The target is a Pseudomonas transcriptional regulator containing an XRE-family HTH domain.

Target sequence: MKDKGIASEVGAAIAALRKQQRLTQAQVAESINVEKETVSRIETGVISPSLARLRQIADVLGCTPADLFRPGSPDALDQAHKIVELLQGLNENERAMVVRVVGEVAGALRQRPCKEA

Starting antibody Fv, with VH and VL each numbered sequentially: VH: DVQLQESGPSLVKPSQTLSLTCSVTGDSISRRLWSWIRKFPGNRLEYMGYVLATGSTAYNPSLKSRISITRDTSKNQYYLDLNSVTTEDTATYYCANNIFGYWGQGTLVTVSA VL: DIVLTQSPATLSVTPGNSVSLSCRASQSIDNLLHWYQQKSHESPRLLIKFATNLESGIPSRFSGSGSGTDFTLSINSVETEDFGMYFCQQLDSDPRTFGGGTKLEIK

Backbone model:
Amino acid sequence: MKDKGIASEVGAAIAALRKQQRLTQAQVAESINVEKETVSRIETGVISPSLARLRQIADVLGCTPADLFRPGSPDALDQAHKIVELLQGLNENERAMVVRVVGEVAGALRQRPCKEA
Amino acid sequence: DVQLQESGPSLVKPSQTLSLTCSVTGDSISRRLWSWIRKFPGNRLEYMGYVLATGSTAYNPSLKSRISITRDTSKNQYYLDLNSVTTEDTATYYCANNIFGYWGQGTLVTVSA
Amino acid sequence: DIVLTQSPATLSVTPGNSVSLSCRASQSIDNLLHWYQQKSHESPRLLIKFATNLESGIPSRFSGSGSGTDFTLSINSVETEDFGMYFCQQLDSDPRTFGGGTKLEIK
Repeated sequence: MKDKGIASEVGAAIAALRKQQRLTQAQVAESINVEKETVSRIETGVISPSLARLRQIADVLGCTPADLFRPGSPDALDQAHKIVELLQGLNENERAMVVRVVGEVAGALRQRPCKEA
Repeated sequence: DVQLQESGPSLVKPSQTLSLTCSVTGDSISRRLWSWIRKFPGNRLEYMGYVLATGSTAYNPSLKSRISITRDTSKNQYYLDLNSVTTEDTATYYCANNIFGYWGQGTLVTVSA
Repeated sequence: DIVLTQSPATLSVTPGNSVSLSCRASQSIDNLLHWYQQKSHESPRLLIKFATNLESGIPSRFSGSGSGTDFTLSINSVETEDFGMYFCQQLDSDPRTFGGGTKLEIK
């Protein structure tokens, strides 16, 4: 069973979000009642946290457990939230339309040739 | 030292919107998880909802159609709006980060005609 | 919703004696449970994080134990400042829920 790949990805997401929260590994460890070294091993992918552990870590980092598995850049997560805010007050049909439009734009942008900044 | 302070009206009439502000010092509300919790007469606590570092919210389903939690990061404040209140919404309202043990002092809001 | 049942509802104790307060969850919540103390006209005070982790600044006479569905808050040698309400809270599932509380009173 090869879980080092997913464990490394989750660990990297934890480390990035922890730094954004301006928390040390020791502060996270104290909050969830583990040794600092355990947090370090989770972040480097040496060990895989349980689901309960991921819930604890997500709460400490101010994110959802899902954010730990799909670690888009912090900017991408912030932009996704802004889109959710735009959907407030819309009915289901209107939200579906917005989602469809976003998908069409994203698809078009992916098909463009190389983009240079 | 992180401190949270609730502010807003102490009396609201039925059918109106209850609006409260939580002012936070000692930490940035753009980080962490920030929540609203209320205590009813008779010592029952209810977790109303929270806002995440990304600005995403989660609400107690019993309140989902009536509750809104928002924030203003430039003022380091976050807010509770509870629409269409009834006398059953009379409670002491707390802002909190209960993961780190931060609680405001609480504010009693009475819903009465 | 996960229901937390606290017992007893009221516990009368003479200062100096030890007590245990129970919290039972309607389904397994692993160790995702906090304990709070609340005195009259005060905000809740976090005592124990994640079932067993004593919060900084809380006296060592407080301790927590349990996992899964059964949790206990223990107070060794109760002091007069310990009287008040005690709540448990689960952090496993949304909506987060609290127990109904145990009132610890003198005598």

Nothing here was measured: every structure and effect on binding comes from a prediction model.

Does VH Arg31→Ile/VL Thr52→Lys/VL Arg96→Tyr bind better or worse than the starting design, our first reference? VH Arg31 lies against target Gln21 and Arg22, VL Thr52 grazes target Asn33, and VL Arg96 forms a salt bridge with target Asp59. Far worse, the prediction says. The variant cannot be placed reliably, so the lost salt bridge is only one possible cause.

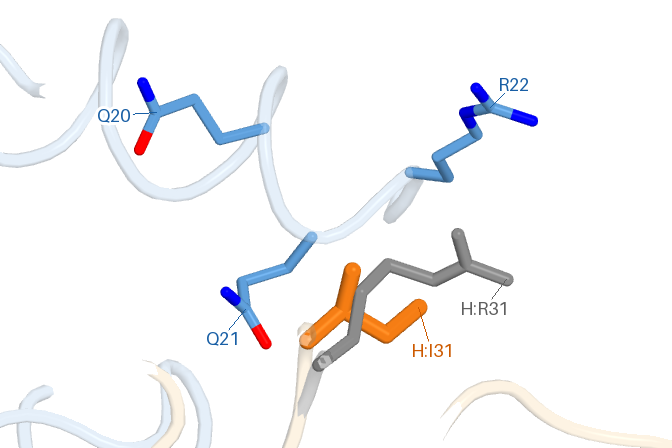
VH Arg31→Ile is overlaid on the reference pose near target Gln21 and Arg22, with the old side chain gray, the new one orange and the target blue. Only one of the repeated predictions is pictured each time, with dashes for its possible hydrogen bonds; some don't hold up in repeat predictions, and the text doesn't count them.

Is it true that VH Ala53→Phe/VL Leu91→Val weakens binding? Both original residues make hydrogen bonds through their backbones, to target Gly62 and Arg55 respectively. No, predicted binding strengthens, and this becomes the reference. Those bonds fade, but VH Phe53 settles against target Leu17, Gln21 and Gly62, while VL Val91 makes little contact. Burying the ring plausibly helps, though neither swap is tested alone.

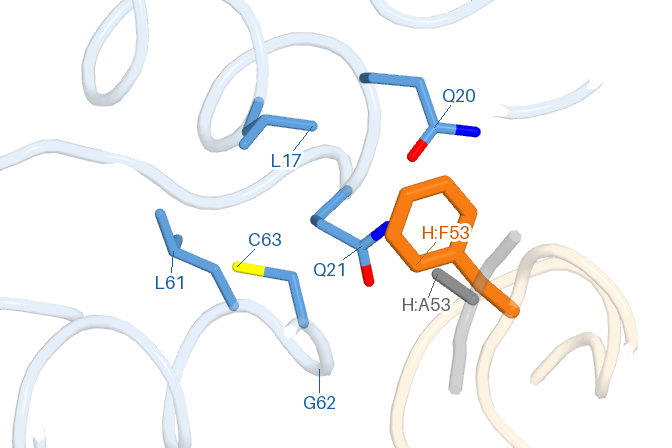
VH Ala53→Phe is shown with target Leu17, Gln21 and Gly62.

Does VH Leu33→Gln/VL Pro95→Ser tend to improve or spoil binding? The leucine rests on target Gly62, and the proline has no lasting contact. It seems to do neither in the model, so the reference stays. VH Gln33 only brushes target Gly62 and VL Ser95 finds no partner, suggesting little is gained or lost.

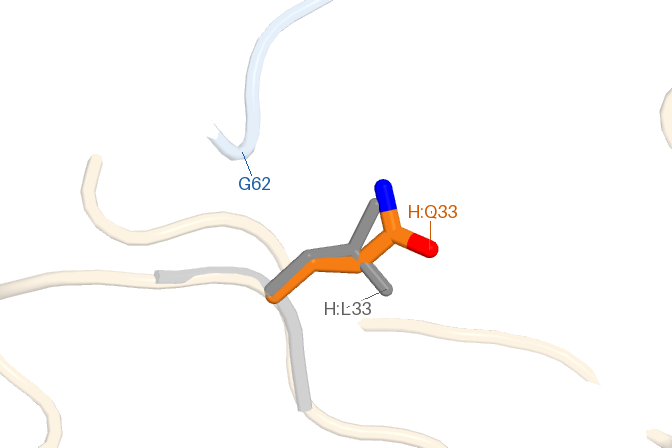
VH Leu33→Gln appears beside target Gly62.

Would VH Arg31→Tyr/VH Phe53→Leu be preferred over the reference? The arginine meets target Gln21 and Arg22, and the ring covers target Leu17, Gln21 and Gly62. No, the reference is predicted to bind far better. No dependable pose emerges; disturbing two neighbors of target Gln21 together may be too much.

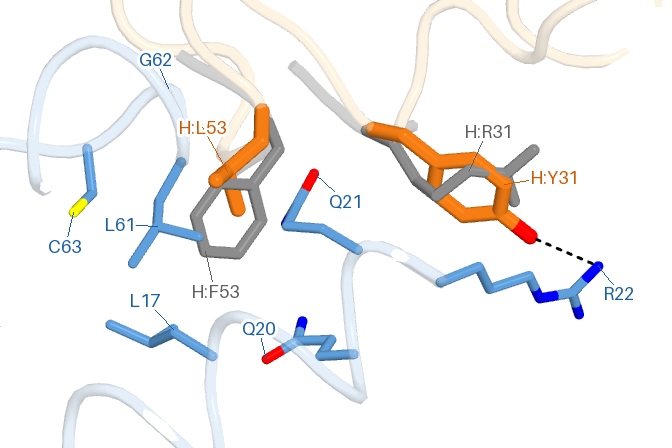
VH Arg31→Tyr/VH Phe53→Leu is shown with target Leu17, Gln21, Arg22 and Gly62.

Is binding better or worse with VH Arg31→Trp/VH Leu52→His? The arginine sits near the like charge of target Arg22, and the leucine touches target Cys63. Worse; modelled binding drops steeply, and the pose is uncertain. Any relief from charge repulsion is apparently outweighed, perhaps by the difficulty of fitting two new rings.

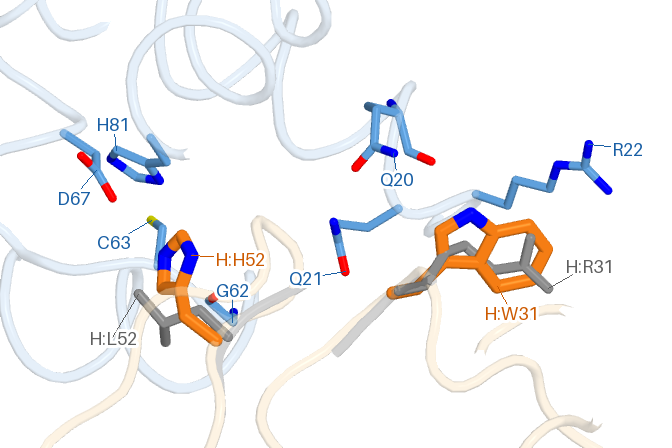
VH Arg31→Trp/VH Leu52→His is overlaid on the reference pose near target Arg22 and Cys63.

Does VH Phe53→Leu/VH Phe100→Trp/VL Asp92→Glu make a weaker binder? VH Phe53 reaches target Leu17 and Gln21, VH Phe100 touches target Leu23, and the VL Asp92 backbone bonds to target Arg55. Yes, it is predicted to be weaker. VH Trp100 adds contact with target Val60, but VL Glu92 loses the backbone bond. VH Leu53 bonds to target Gly62 through its backbone yet no longer covers target Leu17 and Gln21, suggesting that the ring's reach matters.

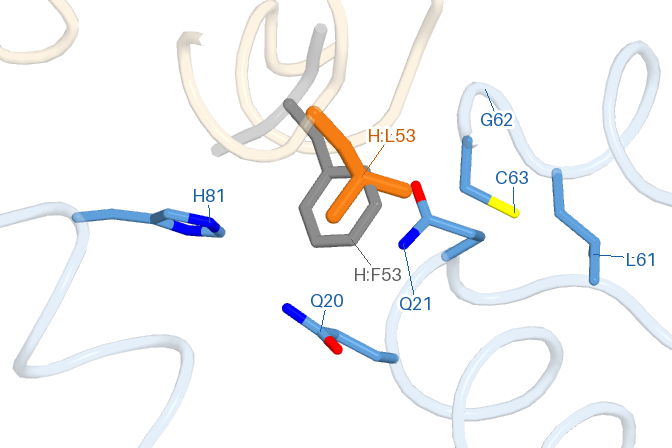
VH Phe53→Leu is shown near target Gln21, Gly62 and Cys63, with the reference binder overlaid on the new pose.

Will VH Arg31→Ile/VH Phe53→Gly help or hurt? Both outgoing side chains lean on target Gln21. It tends to hurt predicted binding. VH Ile31 keeps that contact but leaves target Arg22, while VH Gly53 holds nothing steadily. Removing the ring probably uncovers the nonpolar surface around target Leu17.

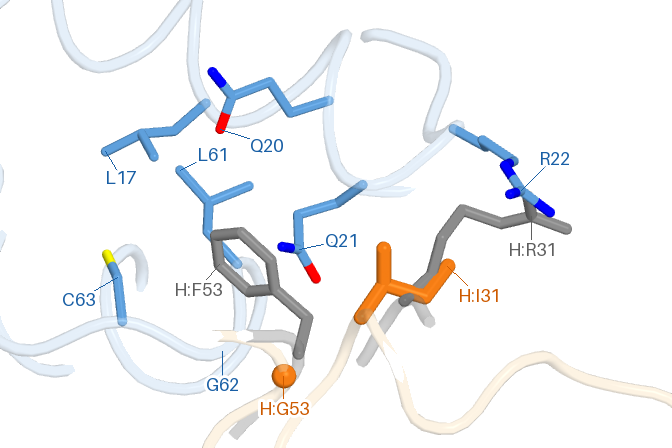
VH Arg31→Ile/VH Phe53→Gly appears with target Leu17, Gln21 and Arg22.

Would VH Phe53→Asn/VL Lys49→Gln engage the target better than the reference? The ring spans target Leu17 and Gly62, and the lysine hydrogen-bonds to target Ser31. No, the prediction strongly favors the reference. VH Asn53 bonds to the backbones of target Leu61 and Gly62, while VL Gln49 merely skims target Ser31. The new polar bonds apparently cannot replace what the ring and lysine supply.

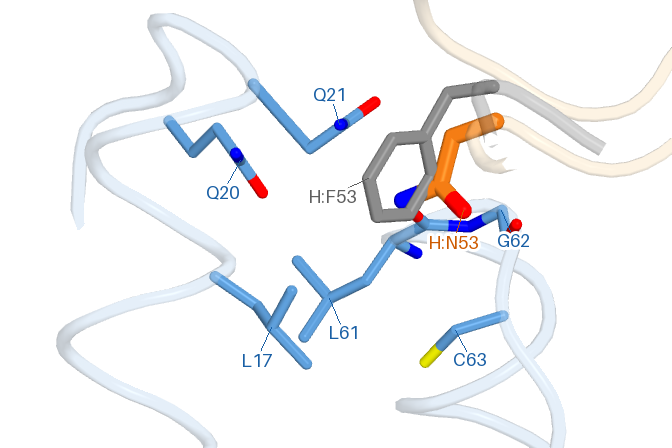
VH Phe53→Asn is shown with target Leu17, Leu61 and Gly62.

Does binding rise or fall with VH Arg31→Lys/VH Leu33→His/VL Val91→His? In order, the old residues touch target Gln21 and Arg22, rest on target Gly62, and graze target Arg55 and Asp59. Computed binding falls sharply, with no trustworthy pose to explain why. Keeping a positive charge at VH position 31 is not enough in this combination.

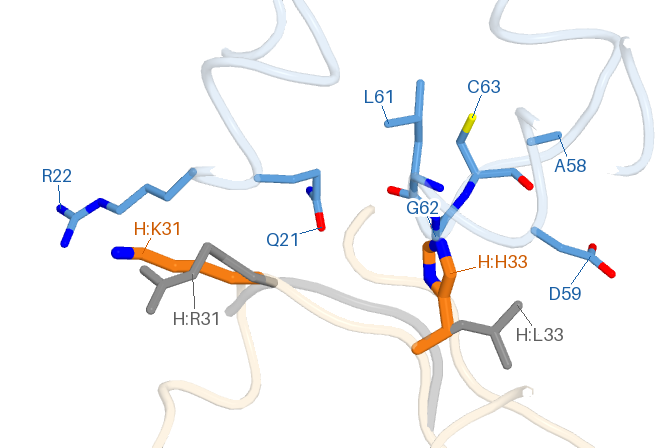
VH Arg31→Lys/VH Leu33→His is overlaid on the reference pose near target Gln21, Arg22 and Gly62.

Is it true that VH Ser56→Ala/VL Asp30→Asn/VL Phe50→Leu weakens the binder? The serine has no steady partner, the aspartate touches target Ala52, and the ring lies across target Ser31, Ile32 and Gln56. True, it is predicted to be much weaker. Its placement is unresolved, but leucine may cover that helical surface less well than a broad ring.

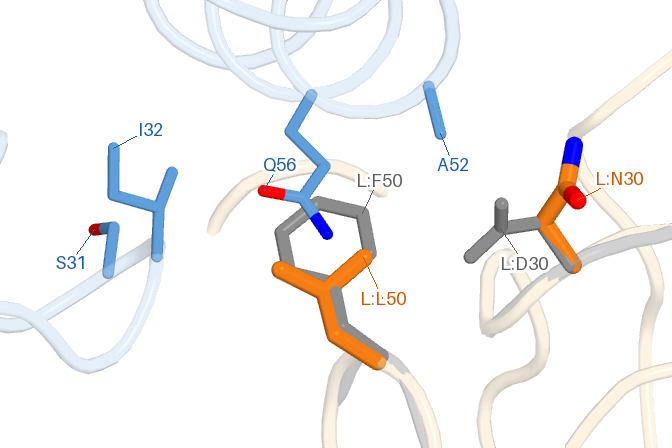
VL Asp30→Asn/VL Phe50→Leu is overlaid on the reference pose near target Ile32, Ala52 and Gln56.

Does VL Val91→Ser/VL Arg96→Tyr improve or spoil binding? The valine lightly touches target Arg55 and Asp59, and the arginine pairs with that aspartate. It spoils modelled binding badly, leaving no reliable pose. Tyrosine cannot supply the positive half of a salt bridge, a plausible weakness of both variants carrying VL Tyr96.

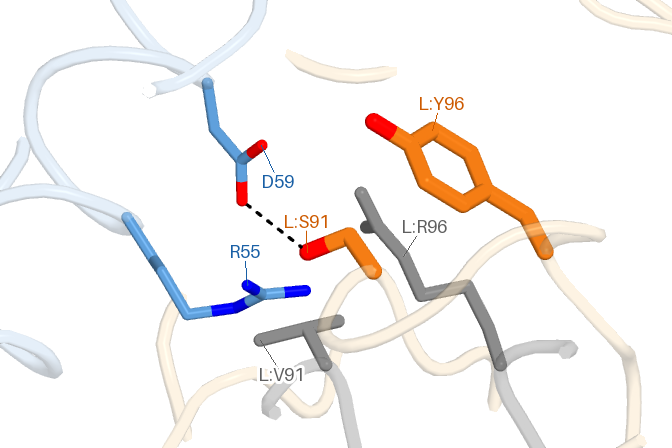
VL Val91→Ser/VL Arg96→Tyr appears with target Arg55 and Asp59.

Is VH Arg31→Ser/VL Asp30→Tyr/VL Ser56→Gln preferable to the reference? The arginine contacts target Gln21 and Arg22, the aspartate meets target Ala52, and the serine brushes target Glu30. No, the reference is expected to bind far better. VL Tyr30 retains its contact, VL Gln56 has none that lasts, and VH Ser31 hardly reaches target Gln20 and Gln21. Serine may be too short to stand in for arginine.

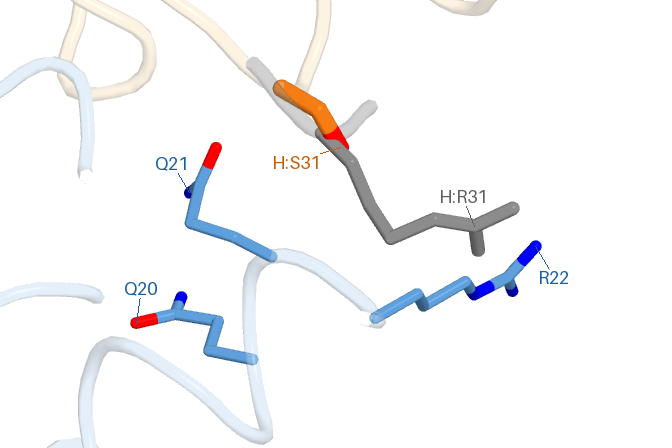
VH Arg31→Ser is shown with target Gln20, Gln21 and Arg22.

Does VH Leu52→Ala/VH Thr57→Ile bind better or worse? The leucine sits against target Cys63, while the threonine has no stable contact. Better; predicted binding improves, and both swaps join the reference. The new side chains touch the target only lightly, but their neighbors gain. VH Tyr50 meets target Thr64, VH Thr54 hydrogen-bonds to target Asp67, and VH Phe53 makes a backbone bond to target Gly62. A smaller residue at VH position 52 may let the loop seat more closely.

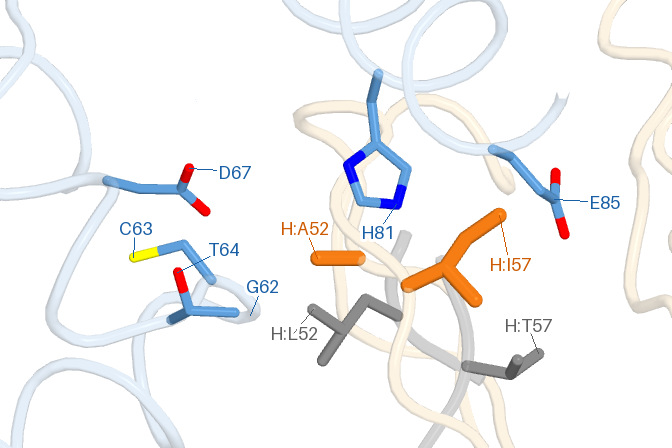
VH Leu52→Ala/VH Thr57→Ile appears with target Cys63, Asp67, His81 and Glu85.

Is VL Thr52→Asn/VL Val91→Ser a weaker binder? The threonine skims target Asn33, and the valine skims target Arg55 and Asp59. Yes, the model makes it weaker. VL Ser91 gains hydrogen bonds to both its neighbors on the target, but the bonds from VL Lys49 to target Ser31 and VL Asp92 to target Arg55 disappear. The local gain seems to carry a cost elsewhere.

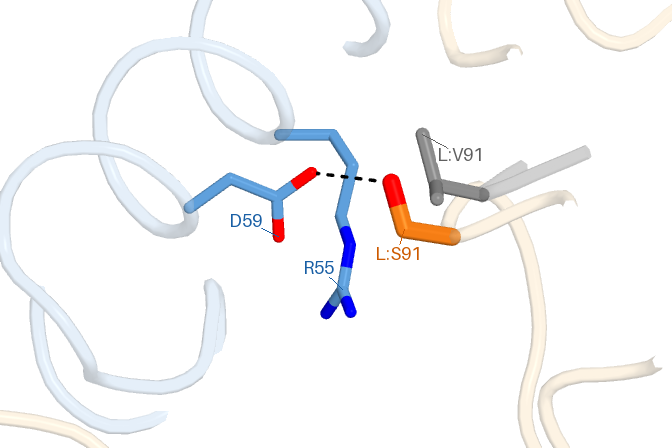
VL Val91→Ser is shown with target Arg55 and Asp59.

Does VL Leu32→Thr/VL Asp94→Ala tend to help or harm binding? The leucine nestles among target Ala52, Arg55 and Gln56, and the aspartate forms a salt bridge with that arginine. It harms predicted binding greatly. VL Thr32 just grazes target Gln56, the bridge vanishes, and the pose shifts, costing even VH Phe53 its backbone bond. The original pair probably helps position the whole Fv.

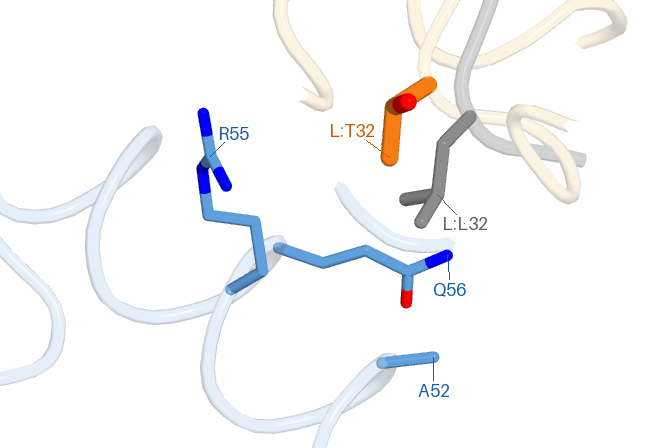
VL Leu32→Thr appears with target Ala52, Arg55 and Gln56.

Would VH Ile29→Arg/VH Leu33→Gln be favored over the reference? The isoleucine has no regular partner, and the leucine touches target Gly62. No, they are predicted to bind about equally, and the reference stays. VH Arg29 reaches target Arg22 and VH Gln33 stays on target Gly62, but VH Arg32 loses its hydrogen bonds to target Gln21. The changes may cancel.

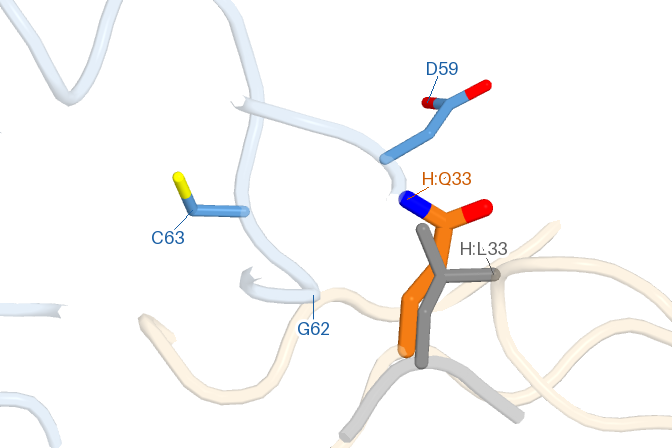
VH Leu33→Gln is shown with target Asp59, Gly62 and Cys63.

Is binding better or worse with VH Leu33→Gln/VL Asp92→Asn/VL Pro95→Ser? The leucine lies on target Gly62, the aspartate's backbone bonds to target Arg55, and the proline has no steady contact. Better in the prediction, so all three swaps carry forward. VH Gln33 now hydrogen-bonds to target Asp59 and the backbone of target Cys63, while VL Asn92 keeps the backbone bond. An amide suits those polar partners, but this glutamine has twice appeared without a gain, so any benefit seems to depend on the surrounding swaps.

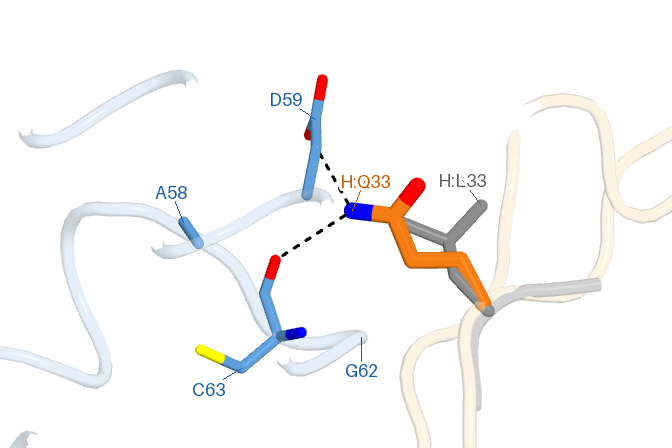
VH Leu33→Gln appears with target Ala58, Asp59, Gly62 and Cys63.

Is it true that VL Phe50→Asp/VL Arg96→Lys weakens binding? The ring covers target Ile32 and Gln56, and the arginine pairs with target Asp59. True, predicted binding is far weaker. VL Asp50 hydrogen-bonds to target Gln56 but abandons target Ile32. VL Lys96 loses the salt bridge while remaining near the positive target Arg55, and VH Gln33 also releases target Asp59. Lost nonpolar cover and lost charge pairing could both contribute.

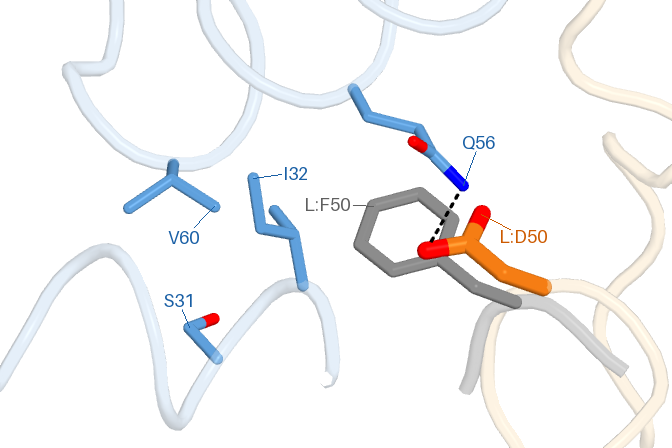
VL Phe50→Asp is shown with target Ser31, Ile32, Gln56 and Val60.

The best design carries VH Leu33→Gln/VH Leu52→Ala/VH Ala53→Phe/VH Thr57→Ile and VL Leu91→Val/VL Asp92→Asn/VL Pro95→Ser, and is predicted to bind far better than the start.

Its sequence: VH: DVQLQESGPSLVKPSQTLSLTCSVTGDSISRRQWSWIRKFPGNRLEYMGYVAFTGSIAYNPSLKSRISITRDTSKNQYYLDLNSVTTEDTATYYCANNIFGYWGQGTLVTVSA VL: DIVLTQSPATLSVTPGNSVSLSCRASQSIDNLLHWYQQKSHESPRLLIKFATNLESGIPSRFSGSGSGTDFTLSINSVETEDFGMYFCQQVNSDSRTFGGGTKLEIK

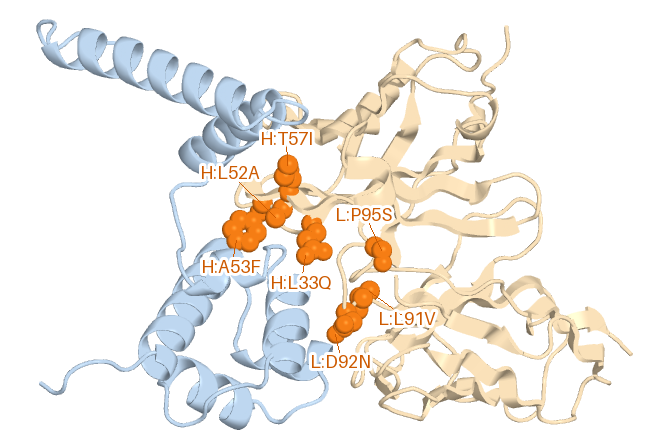
The final complex shows the target in pale blue and the binder in pale orange, with side chains that differ from the start as orange spheres.

What does this target want? Every variant combines swaps, so preferences at single positions are inferences. In VH, the predictions favor an aromatic ring at 53 over target Leu17, Gln21 and Gly62. Beside it they favor a small residue at 52 together with isoleucine at 57, with the loop reaching target Thr64, Asp67 and His81. Glutamine suits VH 33 when it can bond to target Asp59 and Cys63. Arginine is favored at VH 31 despite nearby target Arg22, since every variant replacing it fares worse.

In VL, the predictions favor phenylalanine at 50 against target Ile32 and Gln56, leucine at 32 along the helix bearing target Ala52 and Arg55, and two complementary charges: VL Asp94 for target Arg55 and VL Arg96 for target Asp59. They argue against shrinking the rings at VH 53 and VL 50, trading their packing for hydrogen bonds, or assuming that lysine can do an arginine's job.